User: The target is the ribosome maturation factor RimP from Bacteroidota: MIKRQEIEDLIAEQLEGTDQFLVELTINEANKIQVFLDSDSQLTITDCIKVSRQIESNLDREEDDFELNVSSAGLDLPLRKQRQYKKHLNKLMKIKTNNDETLLLRMDKVNDKSIEGIPLKKNKNAKKGAKKQFIELERVEIPFSSIIEGKIEVVF

The starting binder is a nanobody: QVQLVESGGGLVQPGGSLRLSCAASRSLSPSTIGGWYRQAPGKERESVASHVSPGVNVYADSVKGRFTISRDNAKNTVYLQMNSLKPEDTAVYYCTTGDEVTGEESWGQGTQVTVSS

The predicted pose of the binder on its target:
């Protein structure tokens, strides 16, 4: 059987000395392995290929067949690790807190245990093309412990 | 020298699907990585997806969950299934192969994908 810890160890070995890190690892009952990676800078597809080779070359398909997918963590997925927040400074974020409140936040600071930024509220009286589409609210600090979900708000 | 011919591009509405095919002129070895790159107007070429080996695939962040790469060794063909297409997917898509043992690289001439309403 493919053991989660073995895959984690292989990934850690490959990423040693880099600014890359594991965001999420899943292994289902059919041995479908999904690896999501991120970095403090820019993660490339070549970086993902290197991780896939590290895992594949150290597993025996004759003992256990498997399917392996490696990709970067995407903007369309919620941020899973606190480490991911720092590279998204000054981006618009949708933050859901543990009291079921949802904030649209321009995050401008990441602390060890919290984020800070300016919440935005859509100006319902603004017409399309108006200069002030959002009203800035008073600055807030949000502990990571109170964040249920943080996601980059993609403006098309 | 391996020659690659892409097909399956075209014009599609947002939310639509296309399947790109890349036919190779001869058998691709197990050490050959097949993949797709794309280049939008005025932008640098970027990697989209790679079929590393059977059951092992890699995807760019911008396409994961929407695109699926596959390889049919009997037909010497690499496929890219593109679902939930967006205007930002508009680009010329290039098929590529790289052999990890010999170092041989090949590129197709590209196929245009246009996503607009």
């Amino acid at each position: 059987m493919i053991k989660r810890q073995e895959i984690e160890d292989l990934i850690a070995e490959q990423l040693e000395g880099t600014d890359q890190f594991l965001v999420e690892l899943t292994i289902n009952e059919a041995n479908k392995i999904q690896v999501f990676l991120d970095s403090d800078s820019q993660l490339t597809i070549t970086d993902c290929i290197k991780v896939s080779r590290q895992i594949e070359s150290n597993l025996d398909r004759e003992e256990d067949d498997f399917e392996l997918n490696v990709s970067s963590a995407g903007l369309d997925l919620p941020l899973r690790k606190q480490r991911q927040y720092k590279k998204h400074l000054n981006k618009l974020m949708k933050i859901k807190t543990n009291n079921d409140e949802t904030l649209l936040l321009r995050m401008d600071k990441v602390n060890d245990k919290s984020i800070e930024g300016i919440p935005l509220k859509k100006n319902k009286n603004a017409k399309k093309g108006a200069k002030k589409q959002f009203i800035e609210l008073e600055r807030v600090e949000i502990p990571f412990s109170s964040i249920i979900e943080g996601k980059i708000e993609v403006v098309f | 020298q391996v020659q690659l011919v892409e097909s399956g591009g075209g014009l599609v509405q947002p939310g639509g699907s296309l399947r790109l095919s890349c036919a190779a002129s001869r058998s691709l070895s197990p050490s050959t990585i097949g993949g797709w790159y794309r280049q939008a107007p005025g932008k640098e070429r970027e990697s989209v997806a790679s079929h590393v080996s059977p059951g092992v695939n890699v995807y760019a962040d911008s396409v994961k969950g929407r695109f699926t790469i596959s390889r049919d060794n009997a037909k010497n063909t690499v496929y890219l299934q593109m679902n939930s297409l967006k205007p930002e997917d508009t680009a010329v898509y290039y098929c590529t192969t790289g052999d990890e043992v010999t170092g041989e690289e090949s590129w197709g001439q590209g196929t245009q994908v246009t996503v607009s309403s």

With each chain numbered sequentially, where do the two meet?

Expert: The site spans a target helix, including I45, C48, I49, R53 and E56, and a strand running from E67 to S72. The binder's CDR2 pairs backbone to backbone with that strand at L68 and V70, while laying side chains against the helix. From CDR3, binder E100 forms a salt bridge with target R53. All structures and outcomes here are computer predictions, untested by experiment.

User: Call the best design so far the template, and make each step from it. What does V58->F do?

Expert: Binder V58 rests against target I45, C48 and I49. The variant underperforms heavily in silico and yields no reliable model of the complex. An aromatic ring is probably too bulky for this spot against the helix.

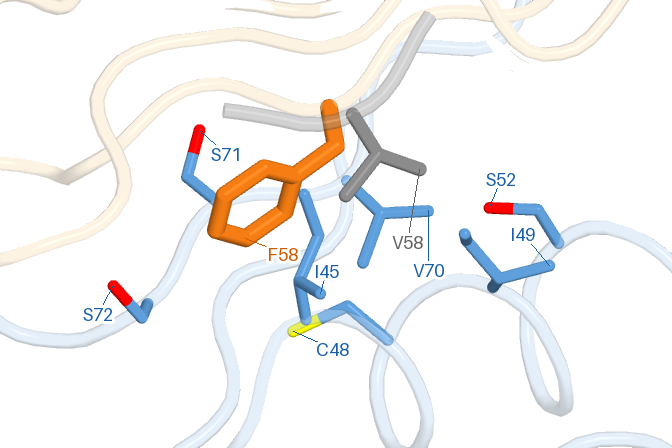
Binder V58->F near target I45, C48, I49 and V70, with the old side chain in gray, the new one in orange and target residues in blue. Dashes in these pictures mark polar contacts in a single prediction; the text follows the consensus of the predictions, so the two can differ.

User: What about I33->P, in CDR1?

Expert: Binder I33 only grazes target R53. In silico, the substitution underperforms the template by a wide margin, leaving the binder's placement uncertain. Losing so light a contact does not explain that.

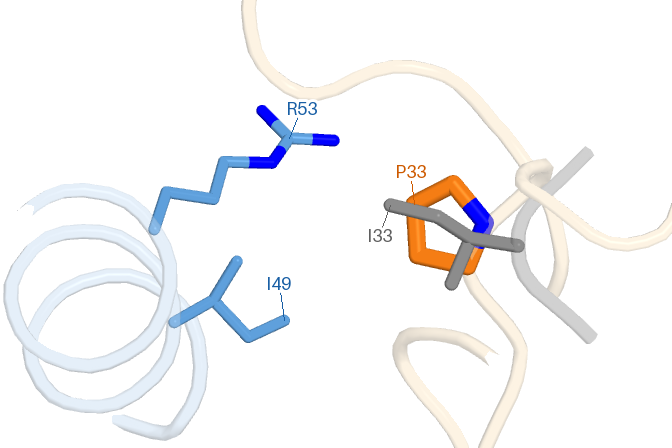
Binder I33->P beside target I49 and R53.

User: And S53->H, in CDR2?

Expert: Binder S53 hydrogen-bonds to target E56. Histidine underperforms badly in silico, and no convincing complex emerges. It can donate a hydrogen bond too, but its ring may not fit where the small hydroxyl sits.

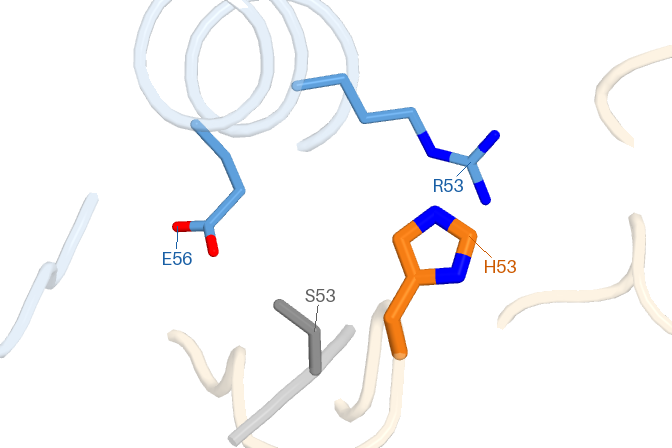
Binder S53->H with target R53 and E56.

User: How do Y59->N and G98->F fare together?

Expert: Binder Y59 pairs through its backbone with target V70, while G98, in CDR3, has no consistent contact. This pair outperforms the template in silico and replaces it. N59 keeps the pairing and adds hydrogen bonds with target N69 and S71, whereas F98 makes no lasting contact in this model. A compact amide plausibly suits the polar strand, but this step cannot assign the gain to either substitution.

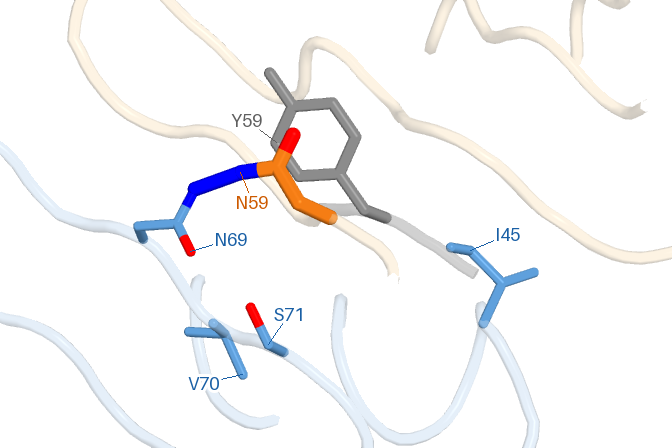
Binder Y59->N near target N69, V70 and S71.

User: What happens with V58->G?

Expert: Binder V58 now touches target V70 as well as I45, C48 and I49. Glycine underperforms severely in silico, with no dependable binding pose. Removing the side chain presumably leaves a hydrophobic gap between helix and strand and makes the backbone more flexible.

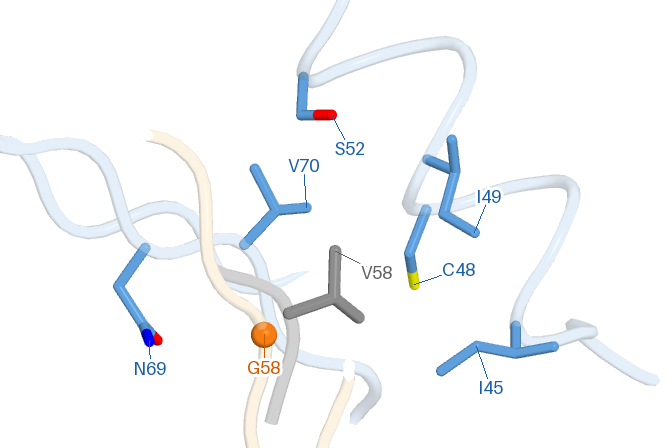
Binder V58->G, overlaid on the template's pose, near target I45, C48, I49 and V70.

User: How about I33->D?

Expert: In this template, binder I33 lies against target I49. The result is a design that greatly underperforms in silico and cannot be placed on the target with confidence. A carboxylate is likely a poor neighbor for the hydrophobic I49, even with target R53 nearby.

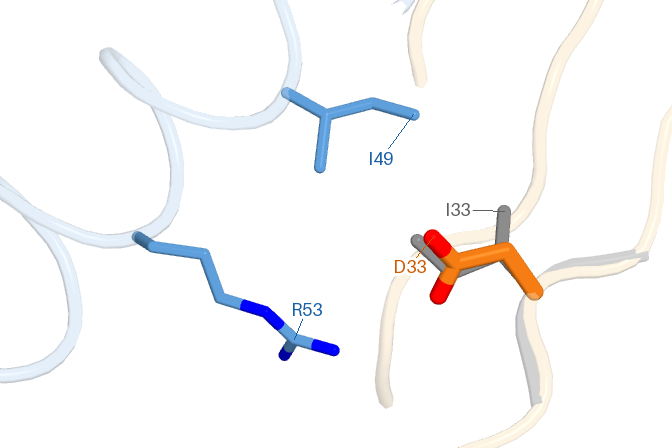
Binder I33->D, overlaid on the template's pose, beside target I49 and R53.

User: What does S50->E change?

Expert: Binder S50, in CDR2, just brushes target I45. Glutamate underperforms in silico, so the template stays. The longer side chain makes fuller contact with I45, but probably at the cost of bringing a charge against a nonpolar surface.

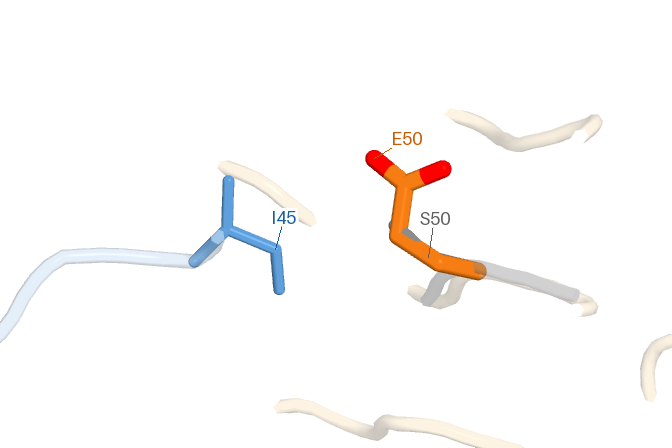
Binder S50->E next to target I45.

User: Suppose G55->V and N59->V come together.

Expert: Binder G55 pairs with the backbone of target L68, and N59 hydrogen-bonds with target N69, V70 and S71. The double variant underperforms sharply in silico, and its docking is unresolved. Valine might strain the backbone at 55, and it has no polar side chain to offer at 59. Either or both could be responsible.

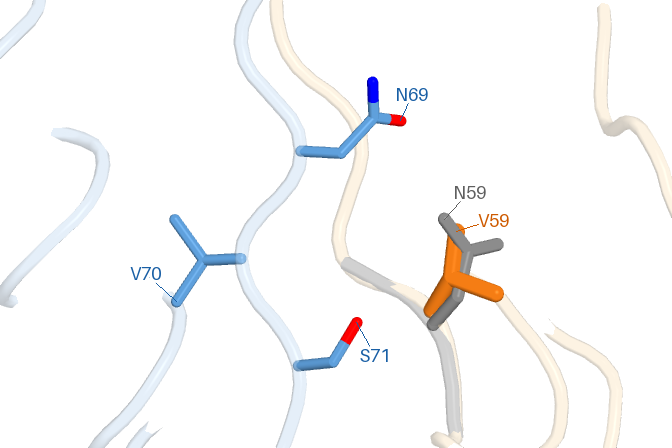
Binder N59->V, one of this step's substitutions, near target N69, V70 and S71.

User: And S50->T?

Expert: Binder S50 still has only its faint contact with target I45. Threonine outperforms serine in silico and is carried forward. It lightly touches both I45 and I49 on the target, which suggests that its extra methyl group fills a little space by the helix without introducing a charge.

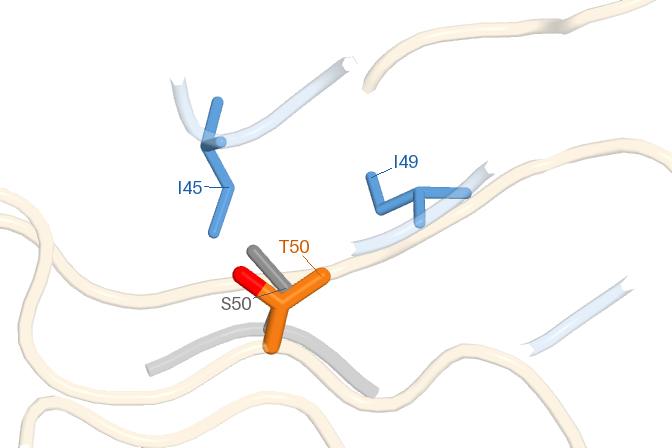
Binder S50->T beside target I45 and I49.

User: What comes of N57->Y?

Expert: Binder N57 forms backbone hydrogen bonds with target L68 and V70. In silico the tyrosine variant outperforms the template, and it becomes the new one. Y57 preserves those bonds and lays its ring against target E67, likely adding buried surface along the strand. Elsewhere, binder K64 gains contact with target Q34, although binder D61 comes near the like-charged target D76.

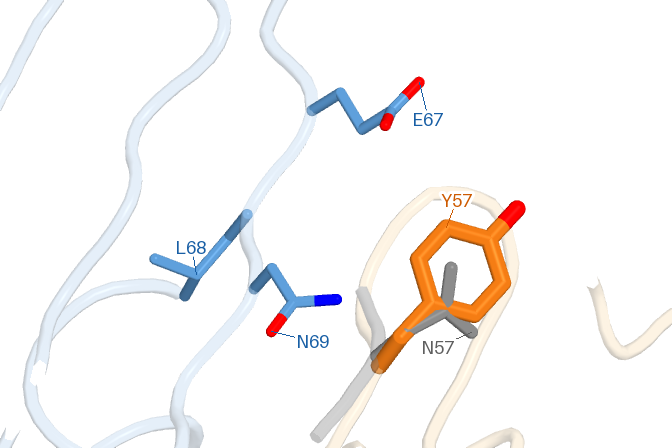
Binder N57->Y with target E67, L68 and N69.

User: What about G55->L?

Expert: Binder G55 contributes its backbone pairing with target L68. Leucine underperforms in silico and is not kept. The pairing survives and L55 reaches target E67, while binder D61 gains contact with target L77 and binder K64 loses target Q34. These contacts do not clearly explain the drop. The CDR2 turn may prefer a backbone shape that glycine adopts most easily.

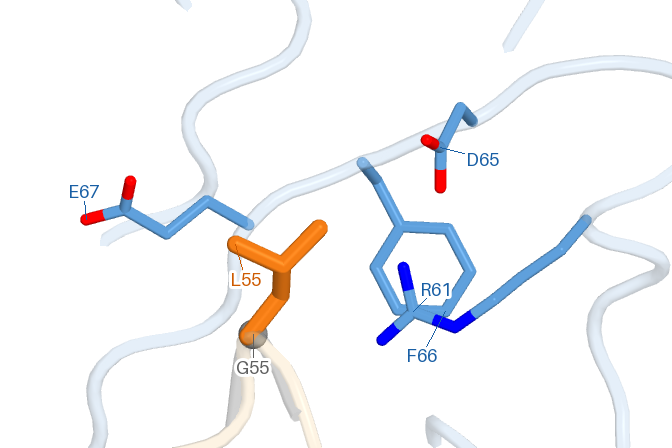
Binder G55->L near target R61, D65, F66 and E67.

User: How does S53->W do?

Expert: Binder S53 still hydrogen-bonds to target E56. With tryptophan, the design underperforms drastically in silico and has no credible pose. Together with histidine, this suggests that there is little room for a ring beside target R53 and E56.

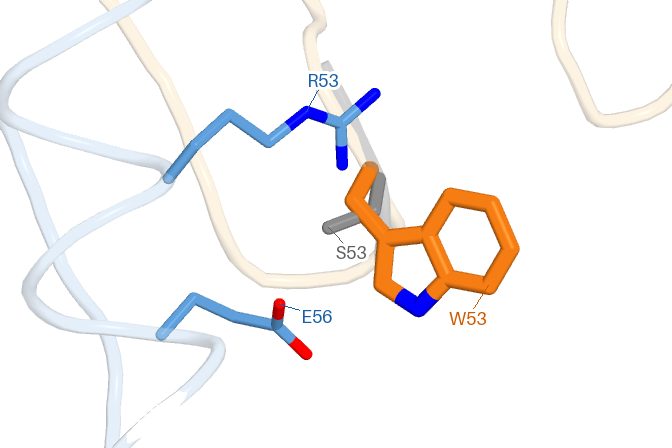
Binder S53->W with target R53 and E56.

User: And T50->R combined with V58->R?

Expert: Binder T50 skims target I45 and I49, while V58 nestles among target I45, C48, I49 and V70. The combination falls far short, underperforming in silico with no trustworthy complex. Long, charged side chains seem ill suited to this hydrophobic patch, though their separate effects are unknown.

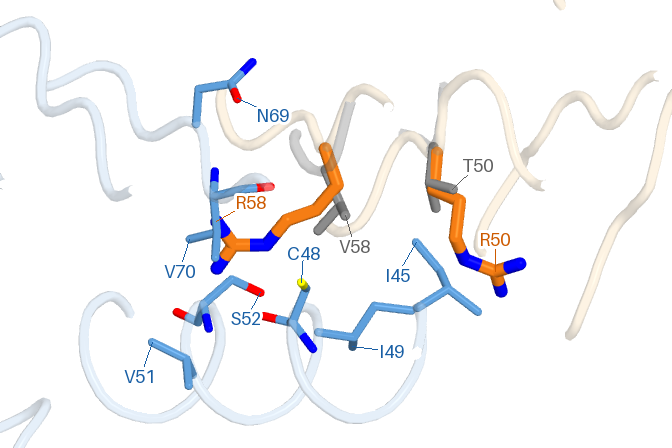
Binder T50->R and V58->R, overlaid on the template's pose, near target I45, C48, I49 and V70.

User: What does I33->P do on the current template?

Expert: Binder I33 leans on target I49. This time proline outperforms it in silico and joins the template. P33 keeps the I49 contact, and the backbone of binder S31 gains a hydrogen bond to target R53. Binder N59 trades its bond with target S71 for new ones with N69 and S72. Binder V58 loses target V70, and binder D61 loses target G74.

The same substitution fares very poorly in the starting design, so its effect depends on context. Proline may stiffen CDR1 in a shape that helps only alongside the intervening substitutions, but which of them matters is unclear.

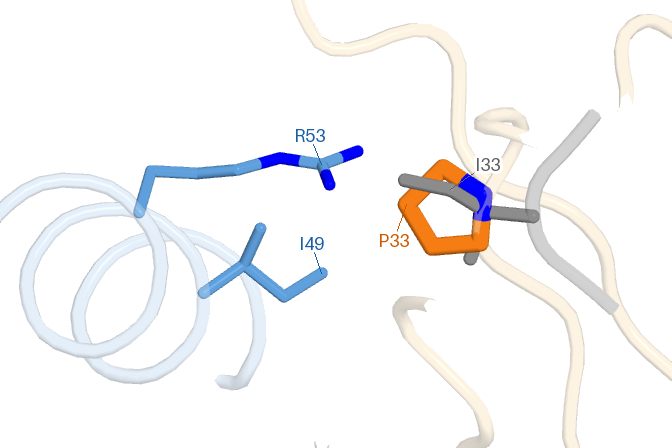
Binder I33->P beside target I49 and R53.

User: What is the effect of F98->I?

Expert: By now, binder F98 sits against target I45 and I49. Isoleucine roughly matches it in silico, and the template keeps phenylalanine. I98 retains only the I45 contact, so an aromatic ring that reaches I49 appears dispensable here.

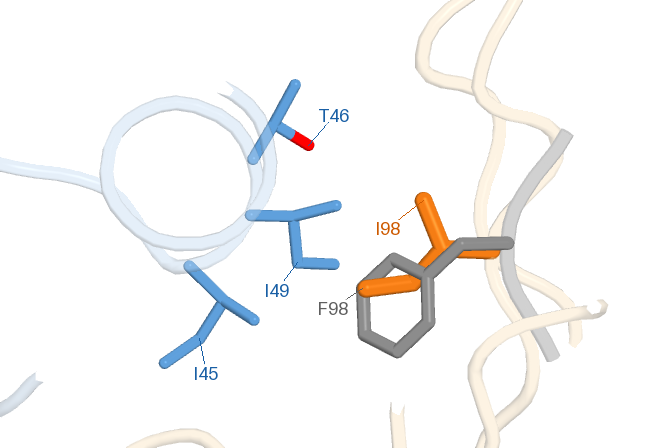
Binder F98->I near target I45, T46 and I49.

User: And V58->L?

Expert: Binder V58 contacts target I45, C48 and I49. Leucine underperforms by a large margin in silico. It touches I45, C48 and V70 but loses I49. Binder N59 loses its backbone bonds with target N69 and V70, and binder V52 loses target R53. New contacts from binder N59 to target S71 and binder D61 to target L77 do not compensate. One extra carbon and different branching seem enough to disturb the strand pairing.

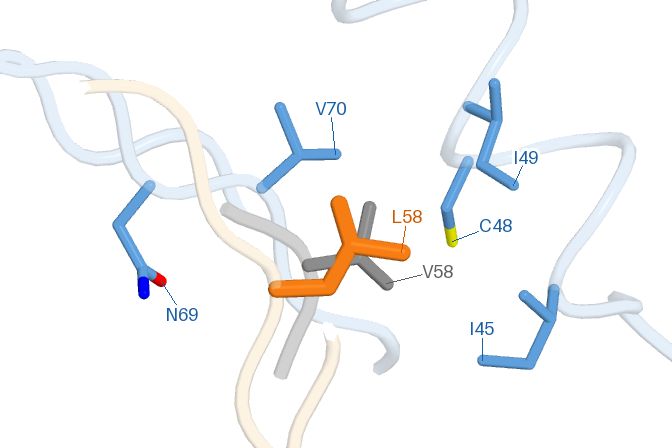
Binder V58->L among target I45, C48, I49, N69 and V70.

User: How does F98->W compare?

Expert: Binder F98 covers target I45 and I49. In silico, tryptophan underperforms it dramatically, and no well-defined complex is predicted. Since isoleucine is tolerated, the likely problem is the size of the double ring.

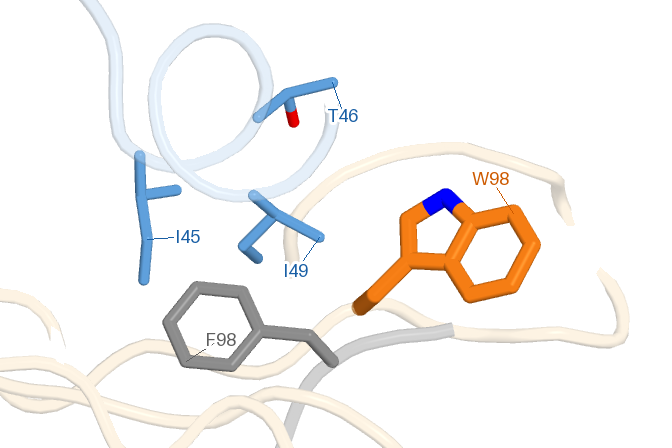
Binder F98->W near target I45, T46 and I49.

User: What about N59->H?

Expert: Binder N59 hydrogen-bonds with target N69, V70 and S72. The histidine variant strongly underperforms in silico, and asparagine stays. H59 still bonds with N69 and V70, and with S71 in place of S72. However, binder A60 and D61 lose their hydrogen bonds to target N69. Binder V58 also shifts from target I49 to V70, and D61 picks up target L77. The ring may nudge this whole segment out of its preferred position.

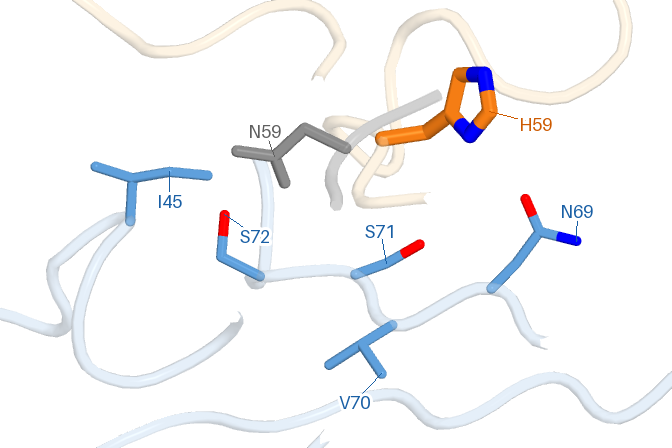
Binder N59->H near target N69, V70, S71 and S72.

User: Which design is best overall?

Expert: The best carries I33->P, S50->T, N57->Y, Y59->N and G98->F. It far outperforms the starting nanobody in silico, and its interface is predicted with confidence.

Its sequence is: QVQLVESGGGLVQPGGSLRLSCAASRSLSPSTPGGWYRQAPGKERESVATHVSPGVYVNADSVKGRFTISRDNAKNTVYLQMNSLKPEDTAVYYCTTFDEVTGEESWGQGTQVTVSS

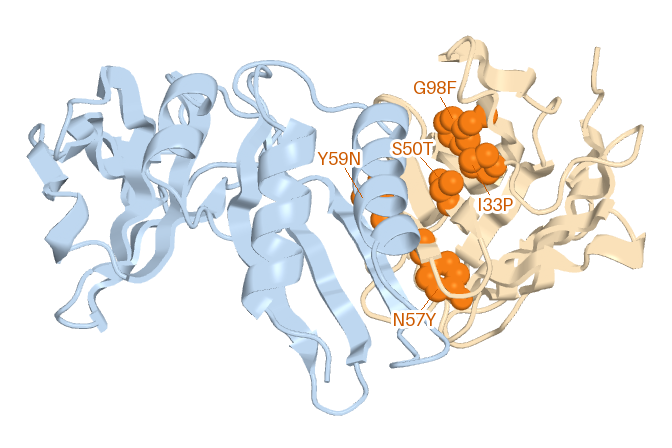
The whole final complex, with the target in pale blue, the binder in pale orange and the side chains that differ from the start as orange spheres.

User: So what does this target want from a binder?

Expert: The predictions favor a CDR2 that pairs with the target strand at L68 and V70, through the backbone of binder positions 55, 57 and 59. Along that stretch they prefer glycine at 55, tyrosine at 57 against target E67, and a compact amide at 59. That asparagine, with binder A60 and D61, forms a hydrogen-bond network around target N69 to S72.

On the helix, they favor closely fitting, uncharged side chains around target I45, C48 and I49. Binder V58 looks especially exacting, since smaller and larger replacements both fare much worse. Threonine suits 50, phenylalanine or isoleucine suits 98, and proline suits 33, though only in the later background. Toward the polar end of the helix, the best model keeps the small binder S53 bonded to target E56, and binder E100, never varied, paired with target R53.

The predictions argue against charges facing the hydrophobic patch, rings at binder positions 53 and 58, histidine at 59, leucine at 55 and tryptophan at 98.